# Substitutions in an antibody Fv against a DksA C4-type domain-containing protein

Target, from Chloroflexota: MAIDRLPRAEARVTEGQREAIEEAMRIIVEEDRERGVDPFATFGCRRCGKQRQLIGSVDYEGIRLCNSCATRFEMARMTGKARSAAAFVGQTTNAH

Starting Fv, numbered sequentially along each chain: VH: EVQLQESGAELMKPGASVKISCKATGYFSRRSSWEWIKQRPGHSLEWIGEIVPFINQAYYNEKVKGKVTFTADASSNTAYMQLSSLTSEDSAVYYCARWGENKQYWGQGTTLTVSS VL: DIELTQSPATLSVTPGDSVSLSCRASQSVSEFLHWYQQKSHESPRLLIKYASELLSGIPSRFSGSGSGTDFTLSINSVETEDFGVYFCQQTLQPPFTFGGGTKLDIK

The two are predicted to dock like this:
């Protein structure tokens, strides 16, 4: 009788997936600079809670994430760790 | 001025495929997703899914897996939704939508009619 | 899927009346609930995001409240341009479901 317990491995992005996401995020930054987005404009990032540059930020269903948090969200989304930006921001630092 | 313009109404036979387009004018480069929403007559709105073009990723409502394919063309700032194996249940108005900073933008809707 | 139940299905009022529309979620959606207006033969229009944040250009007679499972859209002193169908939508977890709608009719 085979034991059918599958390992509870969290899927991880491949090296190629990570590189593609990081490259896309760099391209967004360059697009904003070329478009003339104010380099001093900031906003409150809903995930990290800090004032961040508007340049390179991404809007997900009305939740704006800074470039760094958007990168982390896209990786989390690919691996099923977060199903939406709303769920992702709800995963901020909580007392456990 | 930001606008989303969808392709025109379609009359199709069961079993066929159709591709609906959504062209954005104004600034909507690769920073946000295109969302697709279905509305059958007398029914509420149904979220079909979205495509995030800057990472070339689509996310679908499980109910439409295998029926719907999203694509996007950054050079023309246009997103596409293809529906295959059409049935009468696919007759609806199909909207594309995108979130902006302080506003949400919707296409005018594409009416799809599937009849024999 | 998270189900959103809107009530009443239809609400008939006279311009100048104040009204409240209800949206109830089958499980908590925290504040990730949005309100839309759809007039006949038009695309939906977002009025309120995150339960209570009024979008730019939307009249201040509209307001939203609630969190978790129970949400309310309020219209203080209804005007003739407010008649139409109102939908709620949650964006906590896909599919990002909509409620069945509340039709606001002139009495």
């Amino acid at each position: 009788m085979a034991i059918d317990r599958l390992p509870r491995a969290e899927a991880r992005v491949t090296e190629g997936q990570r590189e593609a996401i990081e490259e896309a995020m760099r391209i967004i930054v360059e697009e904003d600079r070329e478009r003339g987005v104010d380099p001093f404009a900031t906003f409150g990032c809903r995930r990290c809670g800090k004032q961040r540059q508007l340049i390179g930020s991404v809007d997900y269903e009305g939740i704006r994430l800074c470039n760094s948090c958007a990168t982390r969200f896209e990786m989390a989304r690919m691996t099923g760790k977060a199903r939406s930006a709303a769920a992702f921001v709800g995963q901020t630092t909580n007392a456990h | 001025e930001v606008q989303l313009q969808e392709s025109g109404a379609e009359l199709m036979k069961p079993g066929a495929s159709v591709k609906i387009s959504c062209k954005a004018t104004g600034y909507f480069s690769r920073r946000s997703s295109w969302e697709w929403i279905k509305q059958r007559p007398g029914h509420s709105l149904e979220w079909i899914g979205e495509i995030v073009p800057f990472i070339n990723q689509a996310y679908y409502n499980e109910k439409v897996k295998g029926k719907v394919t999203f694509t996007a063309d950054a050079s023309s700032n246009t997103a596409y939704m293809q529906l295959s194996s059409l049935t009468s249940e696919d007759s609806a108005v199909y909207y594309c939508a995108r979130w902006g900073e302080n506003k949400q933008y919707w296409g005018q809707g594409t009416t799809l009619t599937v009849s024999s | 899927d998270i189900e959103l139940t809107q009530s009443p299905a239809t609400l008939s009022v006279t311009p100048g009346d104040s009204v409240s529309l209800s949206c109830r979620a089958s499980q908590s959606v925290s504040e990730f609930l949005h309100w839309y207006q759809q007039k006949s033969h038009e695309s939906p229009r977002l009025l309120i995001k995150y339960a209570s944040e009024l979008l730019s250009g939307i009249p201040s007679r509209f307001s939203g409240s609630g969190s978790g499972t129970d949400f309310t859209l309020s219209i203080n002193s209804v005007e003739t341009e407010d008649f139409g169908v109102y939908f709620c939508q949650q964006t906590l977890q896909p599919p990002f479901t909509f409620g069945g709608g509340t039709k606001l009719d002139i009495k």

All structures and binding effects here are computed predictions; none are measured.

Candidate 1. Heavy S33, in CDR-H1, makes no lasting contact with the target. What does S to I at position 33 do to binding strength? Prediction: binding strength increases. Heavy I33 rests against target Y60, probably giving that ring a nonpolar partner that serine is too small to supply. This becomes the current lead.

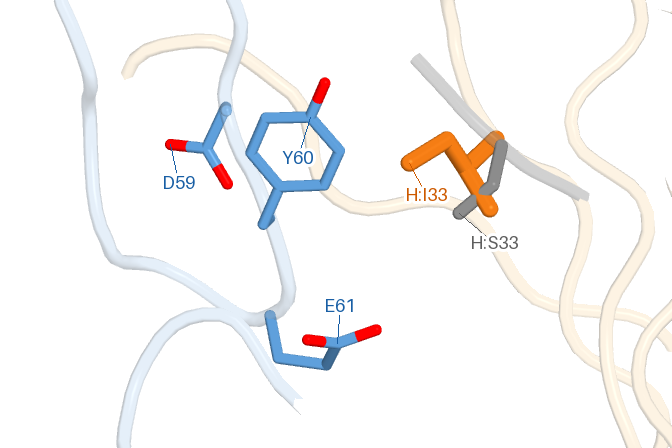
Heavy S to I at position 33 near target D59, Y60 and E61, with the old side chain gray, the new one orange and target residues blue. Only one of the repeated predictions is pictured each time, with dashes for its possible hydrogen bonds; the description keeps to bonds found in a majority of the models.

Candidate 2. Light T91, in CDR-L3, lies against target E61. Does T to E at position 91 leave affinity intact? Prediction: no, affinity drops. Light E91 still touches target E61, but the two negative charges likely repel, and light F96 loses its contact with that residue.

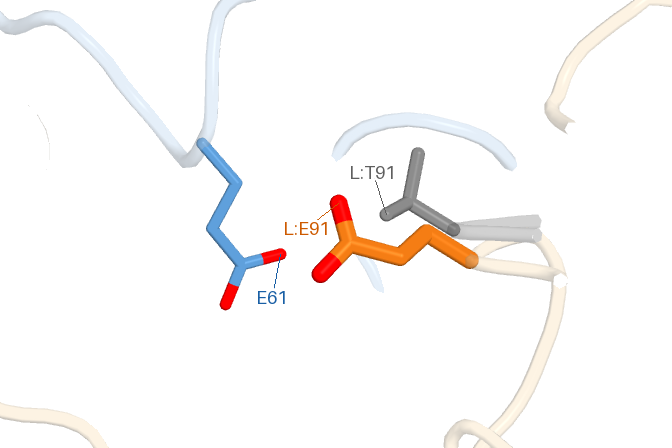
Light T to E at position 91 beside target E61.

Candidate 3. Heavy R31 (CDR-H1) touches target I28, salt-bridges to D32 and hydrogen-bonds to the S57 backbone. Light E31 (CDR-L1) pairs with target R46, while light L92 (CDR-L3) contacts target S84 and A86. Would heavy R to N at position 31, light E to D at position 31 and light L to F at position 92 hurt the grip? Prediction: no, binding should hold steady. Heavy N31 hydrogen-bonds to target D32 and S57, light D31 retains the salt bridge, and light F92 keeps a backbone bond to target S84 but loses A86. Similar contacts may explain the tie, and the current lead stays.

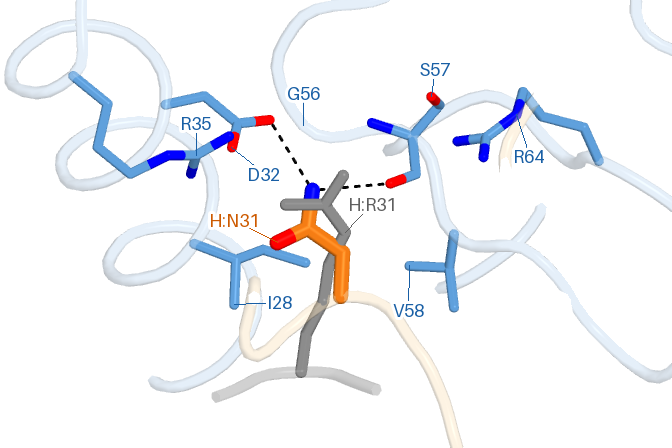
Heavy R to N at position 31 among target I28, D32, S57 and V58.

Candidate 4. Heavy E50, in CDR-H2, forms a salt bridge with target R77 but also sits near the like charge of E61. Will E to Y at position 50 let the binder engage more strongly? Prediction: no, far less strongly. No reliable bound arrangement emerges. Losing the salt bridge plausibly costs more than relieving the repulsion gains, and the ring may also crowd the site.

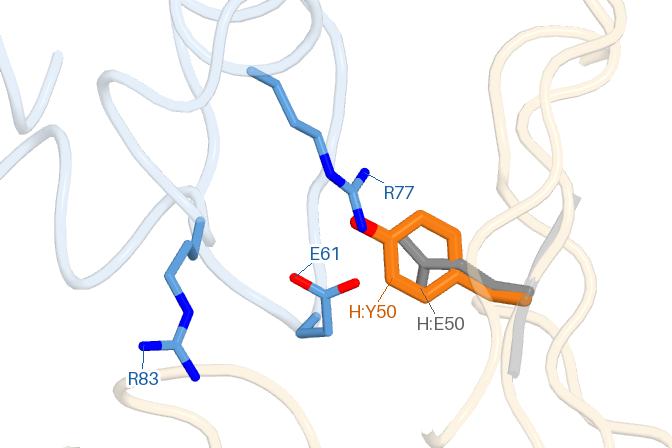
Heavy E to Y at position 50, overlaid on the earlier pose, with target E61, R77 and R83.

Candidate 5. Light F96, in CDR-L3, presses against target E61 and S84. Does F to L at position 96 help, hurt or make no difference? Prediction: it hurts. Light L96 reaches only target E61, which light T91 stops touching. A smaller side chain seems to fill this space less well.

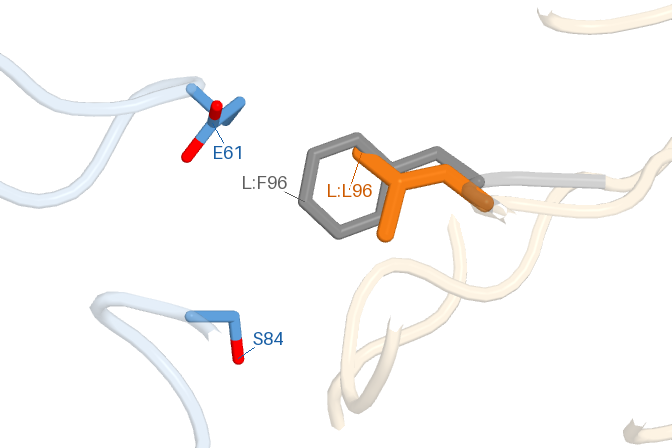
Light F to L at position 96 with target E61 and S84.

Candidate 6. Heavy Y27 (CDR-H1) leans on target R35, heavy Y59 (CDR-H2) on target R77, and light P94 (CDR-L3) on target R83. What is the impact of heavy Y to Q at position 27, heavy Y to S at position 59 and light P to S at position 94? Prediction: binding strength falls sharply. Heavy Q27 has no stable partner, heavy S59 only grazes target R77, and light S94 hydrogen-bonds to target R83 without packing against it. Removing three rings that support arginines is a likely cause, though their shares cannot be separated.

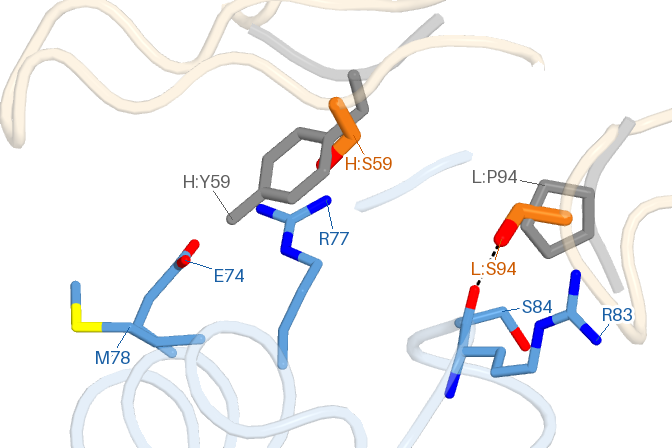
Light P to S at position 94 and heavy Y to S at position 59, with target R77, R83 and S84.

Candidate 7. Light K49, in the framework, just brushes target G62. Light L92 touches target A86 and bonds through its backbone to S84. Does affinity survive K to H at position 49 with L to V at position 92? Prediction: no, it drops steeply. Both new residues keep the old contacts, so these do not explain the loss, and neither substitution can be singled out.

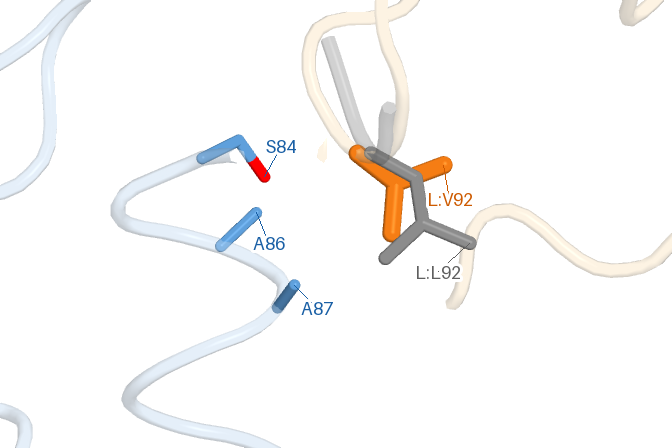
Light L to V at position 92 with target S84, A86 and A87.

Candidate 8. Heavy Y27 contacts target R35, light F32 (CDR-L1) covers target I63 and A86, and light F96 meets target E61 and S84. Would heavy Y to D at position 27, light F to L at position 32 and light F to S at position 96 loosen the grip? Prediction: yes, greatly. Heavy D27 hardly reaches target R35, light L32 loses target I63, and light S96 has no lasting contact. Light Y50 also loses hydrogen bonds to the backbone of target G62 and I63. The combined loss of aromatic surface probably outweighs a new salt bridge between heavy E101 and target R64.

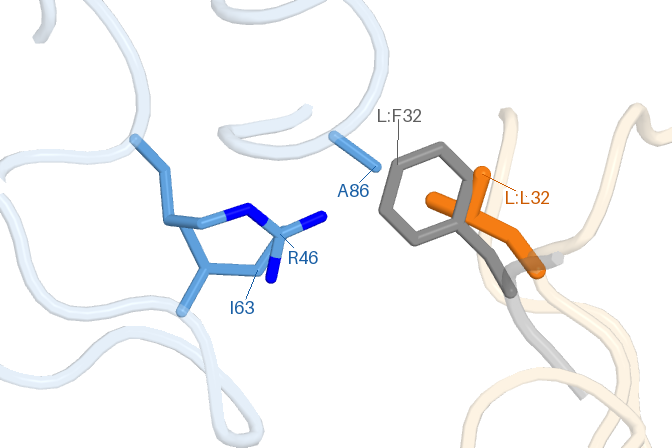
Light F to L at position 32 with target R46, I63 and A86.

Candidate 9. Heavy W99, in CDR-H3, lies across target E61 and G62. Will W to R at position 99 make the binder engage more strongly? Prediction: no, less strongly. Heavy R99 gains a salt bridge to target E61 but gives up G62, and light T91 loses its contact with target E61. A broad, flat ring appears to suit this loop better than a complementary charge.

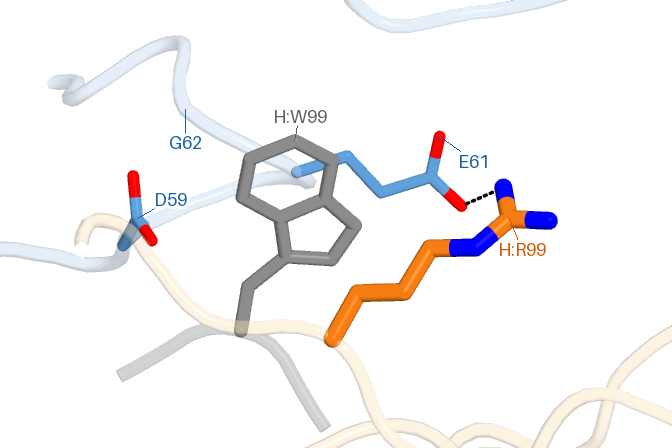
Heavy W to R at position 99 with target D59, E61 and G62.

Candidate 10. Light P94 touches target R83 and makes a backbone hydrogen bond to it. Is P to E at position 94 helpful, harmful or neutral? Prediction: harmful. Light E94 salt-bridges to target R77 and still touches R83, but the backbone bond disappears, as do several contacts with target E61 and G62. Proline's rigidity may hold CDR-L3 in a shape that fits.

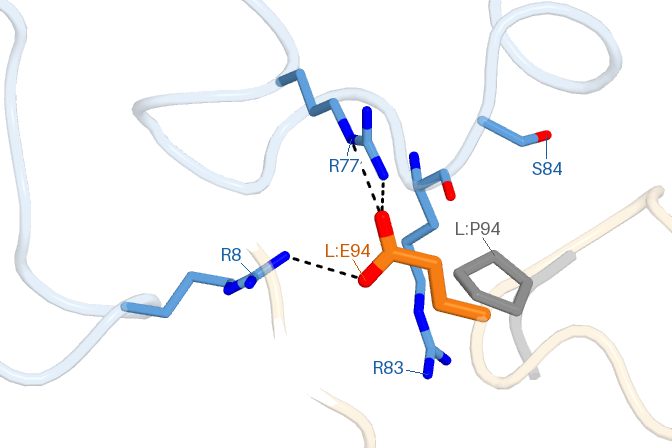
Light P to E at position 94 with target R77, R83 and S84.

Candidate 11. Heavy R31 contacts target I28, D32 and S57, with the like charge of target R64 nearby. How does R to L at position 31 affect binding strength? Prediction: it is essentially unaffected. Heavy L31 trades the polar bonds for packing against target A24, M25, I28, V58 and E74. As with asparagine earlier, new contacts seem to compensate for those lost. The current lead keeps its arginine.

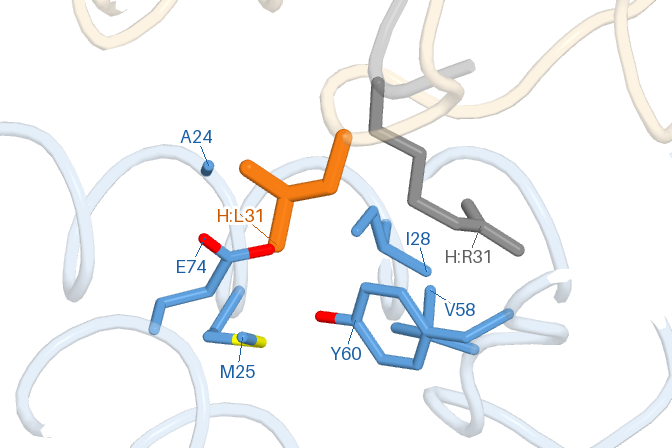
Heavy R to L at position 31, with the old binder overlaid on the new pose, near target A24, M25, I28, V58 and E74.

Candidate 12. Heavy Y59 rests against target R77. Does Y to K at position 59 preserve affinity? Prediction: no, affinity falls a long way. Heavy K59 only skims target R77 and R83, and heavy R31 loses its bond to target S57. Like serine, lysine offers no ring for the arginine to lie on, and its positive charge is probably unwelcome here.

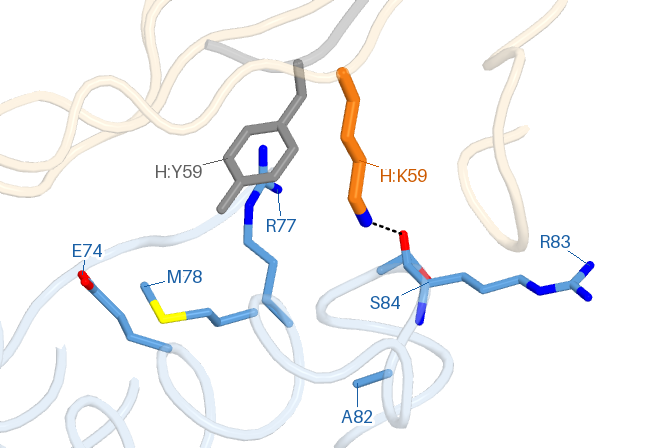
Heavy Y to K at position 59 with target R77, M78 and R83.

Candidate 13. Heavy F28 (CDR-H1) has no persistent contact, heavy I55 (CDR-H2) touches target I21 and E74, and light Q93 (CDR-L3) grazes target R83 and S84. Would heavy F to Y at position 28, heavy I to L at position 55 and light Q to D at position 93 weaken the grip? Prediction: no, they would improve it. Heavy Y28 brushes target R35, heavy L55 adds target A24, and light D93 salt-bridges to target R83. Fuller packing and the charge pair could both contribute. All three carry forward in the current lead.

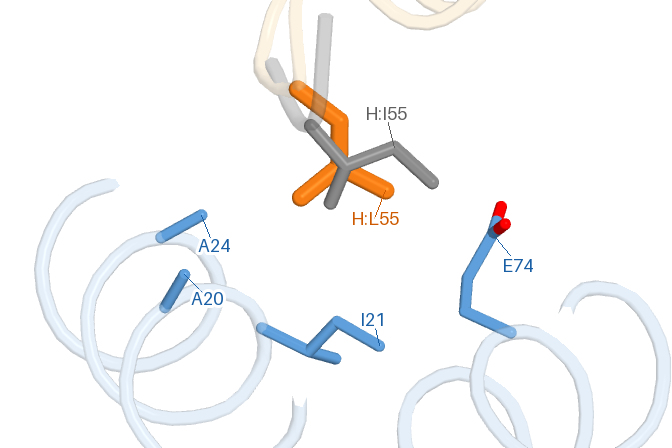
Heavy I to L at position 55 with target A20, I21, A24 and E74.

Candidate 14. In CDR-H1, heavy S29 now has no regular partner, while heavy R30 salt-bridges to target E31. Will S to D at position 29 with R to S at position 30 strengthen engagement? Prediction: yes, the binder engages more strongly. Heavy D29 lightly touches target R35, V37 and L54. Heavy S30 and the heavy R31 backbone hydrogen-bond to target R64, and heavy V52 meets target E74. A less positive loop may settle more easily near the target's arginines. The pair joins the current lead.

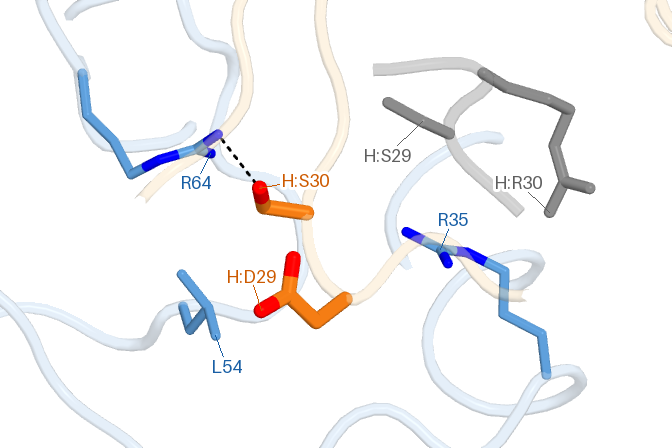
Heavy R to S at position 30 and S to D at position 29, with the old binder overlaid on the new pose, near target R35, L54 and R64.

Candidate 15. Heavy E50 pairs with target R77, light T91 touches target E61, and light D93 pairs with target R83. Do heavy E to G at position 50, light T to D at position 91 and light D to E at position 93 help, hurt or change nothing? Prediction: they hurt badly. The complex has no dependable pose, so new contacts cannot be assigned. Removing heavy E50 and making light position 91 acidic both echo earlier losses, but blame cannot be divided.

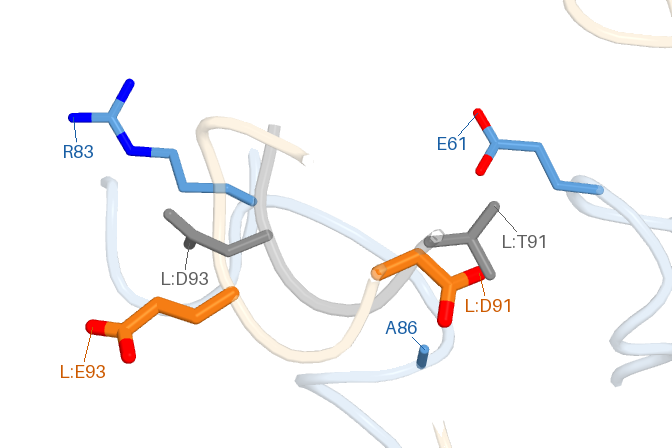
Light T to D at position 91 and D to E at position 93, with target E61, R83 and A86.

The best design overall is candidate 14, which also carries the substitutions of candidates 1 and 13. It has a confidently modelled interface and is predicted to bind far better than the starting Fv.

Final sequence: VH: EVQLQESGAELMKPGASVKISCKATGYYDSRSIWEWIKQRPGHSLEWIGEIVPFLNQAYYNEKVKGKVTFTADASSNTAYMQLSSLTSEDSAVYYCARWGENKQYWGQGTTLTVSS VL: DIELTQSPATLSVTPGDSVSLSCRASQSVSEFLHWYQQKSHESPRLLIKYASELLSGIPSRFSGSGSGTDFTLSINSVETEDFGVYFCQQTLDPPFTFGGGTKLDIK

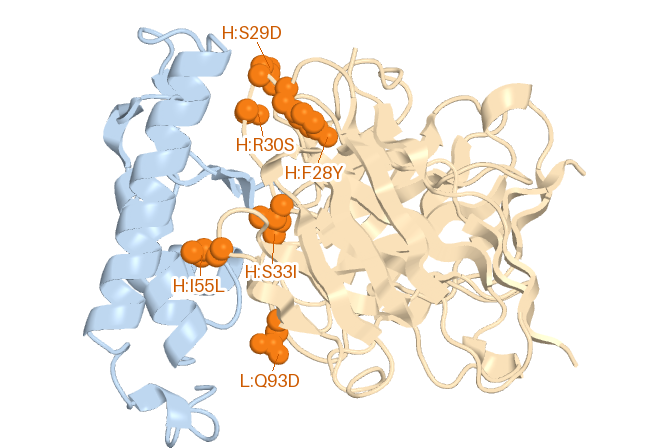
The final complex, with the target pale blue, the binder pale orange and side chains that differ from the start as orange spheres.

Against this target, the predictions favor an acid at heavy 50 and an aromatic ring at heavy 59, both facing target R77. Around target Y60, E61 and G62, they favor nonpolar bulk: heavy I33, heavy W99 and light F96, with uncharged light T91 alongside. Light P94 suits target R83. With less certainty, because they arrive in groups, they also favor light D93 for target R83, heavy L55 against target I21 and A24, and heavy Y28, D29 and S30 near target R35 and R64. Heavy 31 tolerates charged, polar or nonpolar side chains.

The predictions argue against shrinking the contacting aromatic residues, adding an acid beside target E61, placing a positive charge at heavy 59, or trading a well-fitted ring for a salt bridge.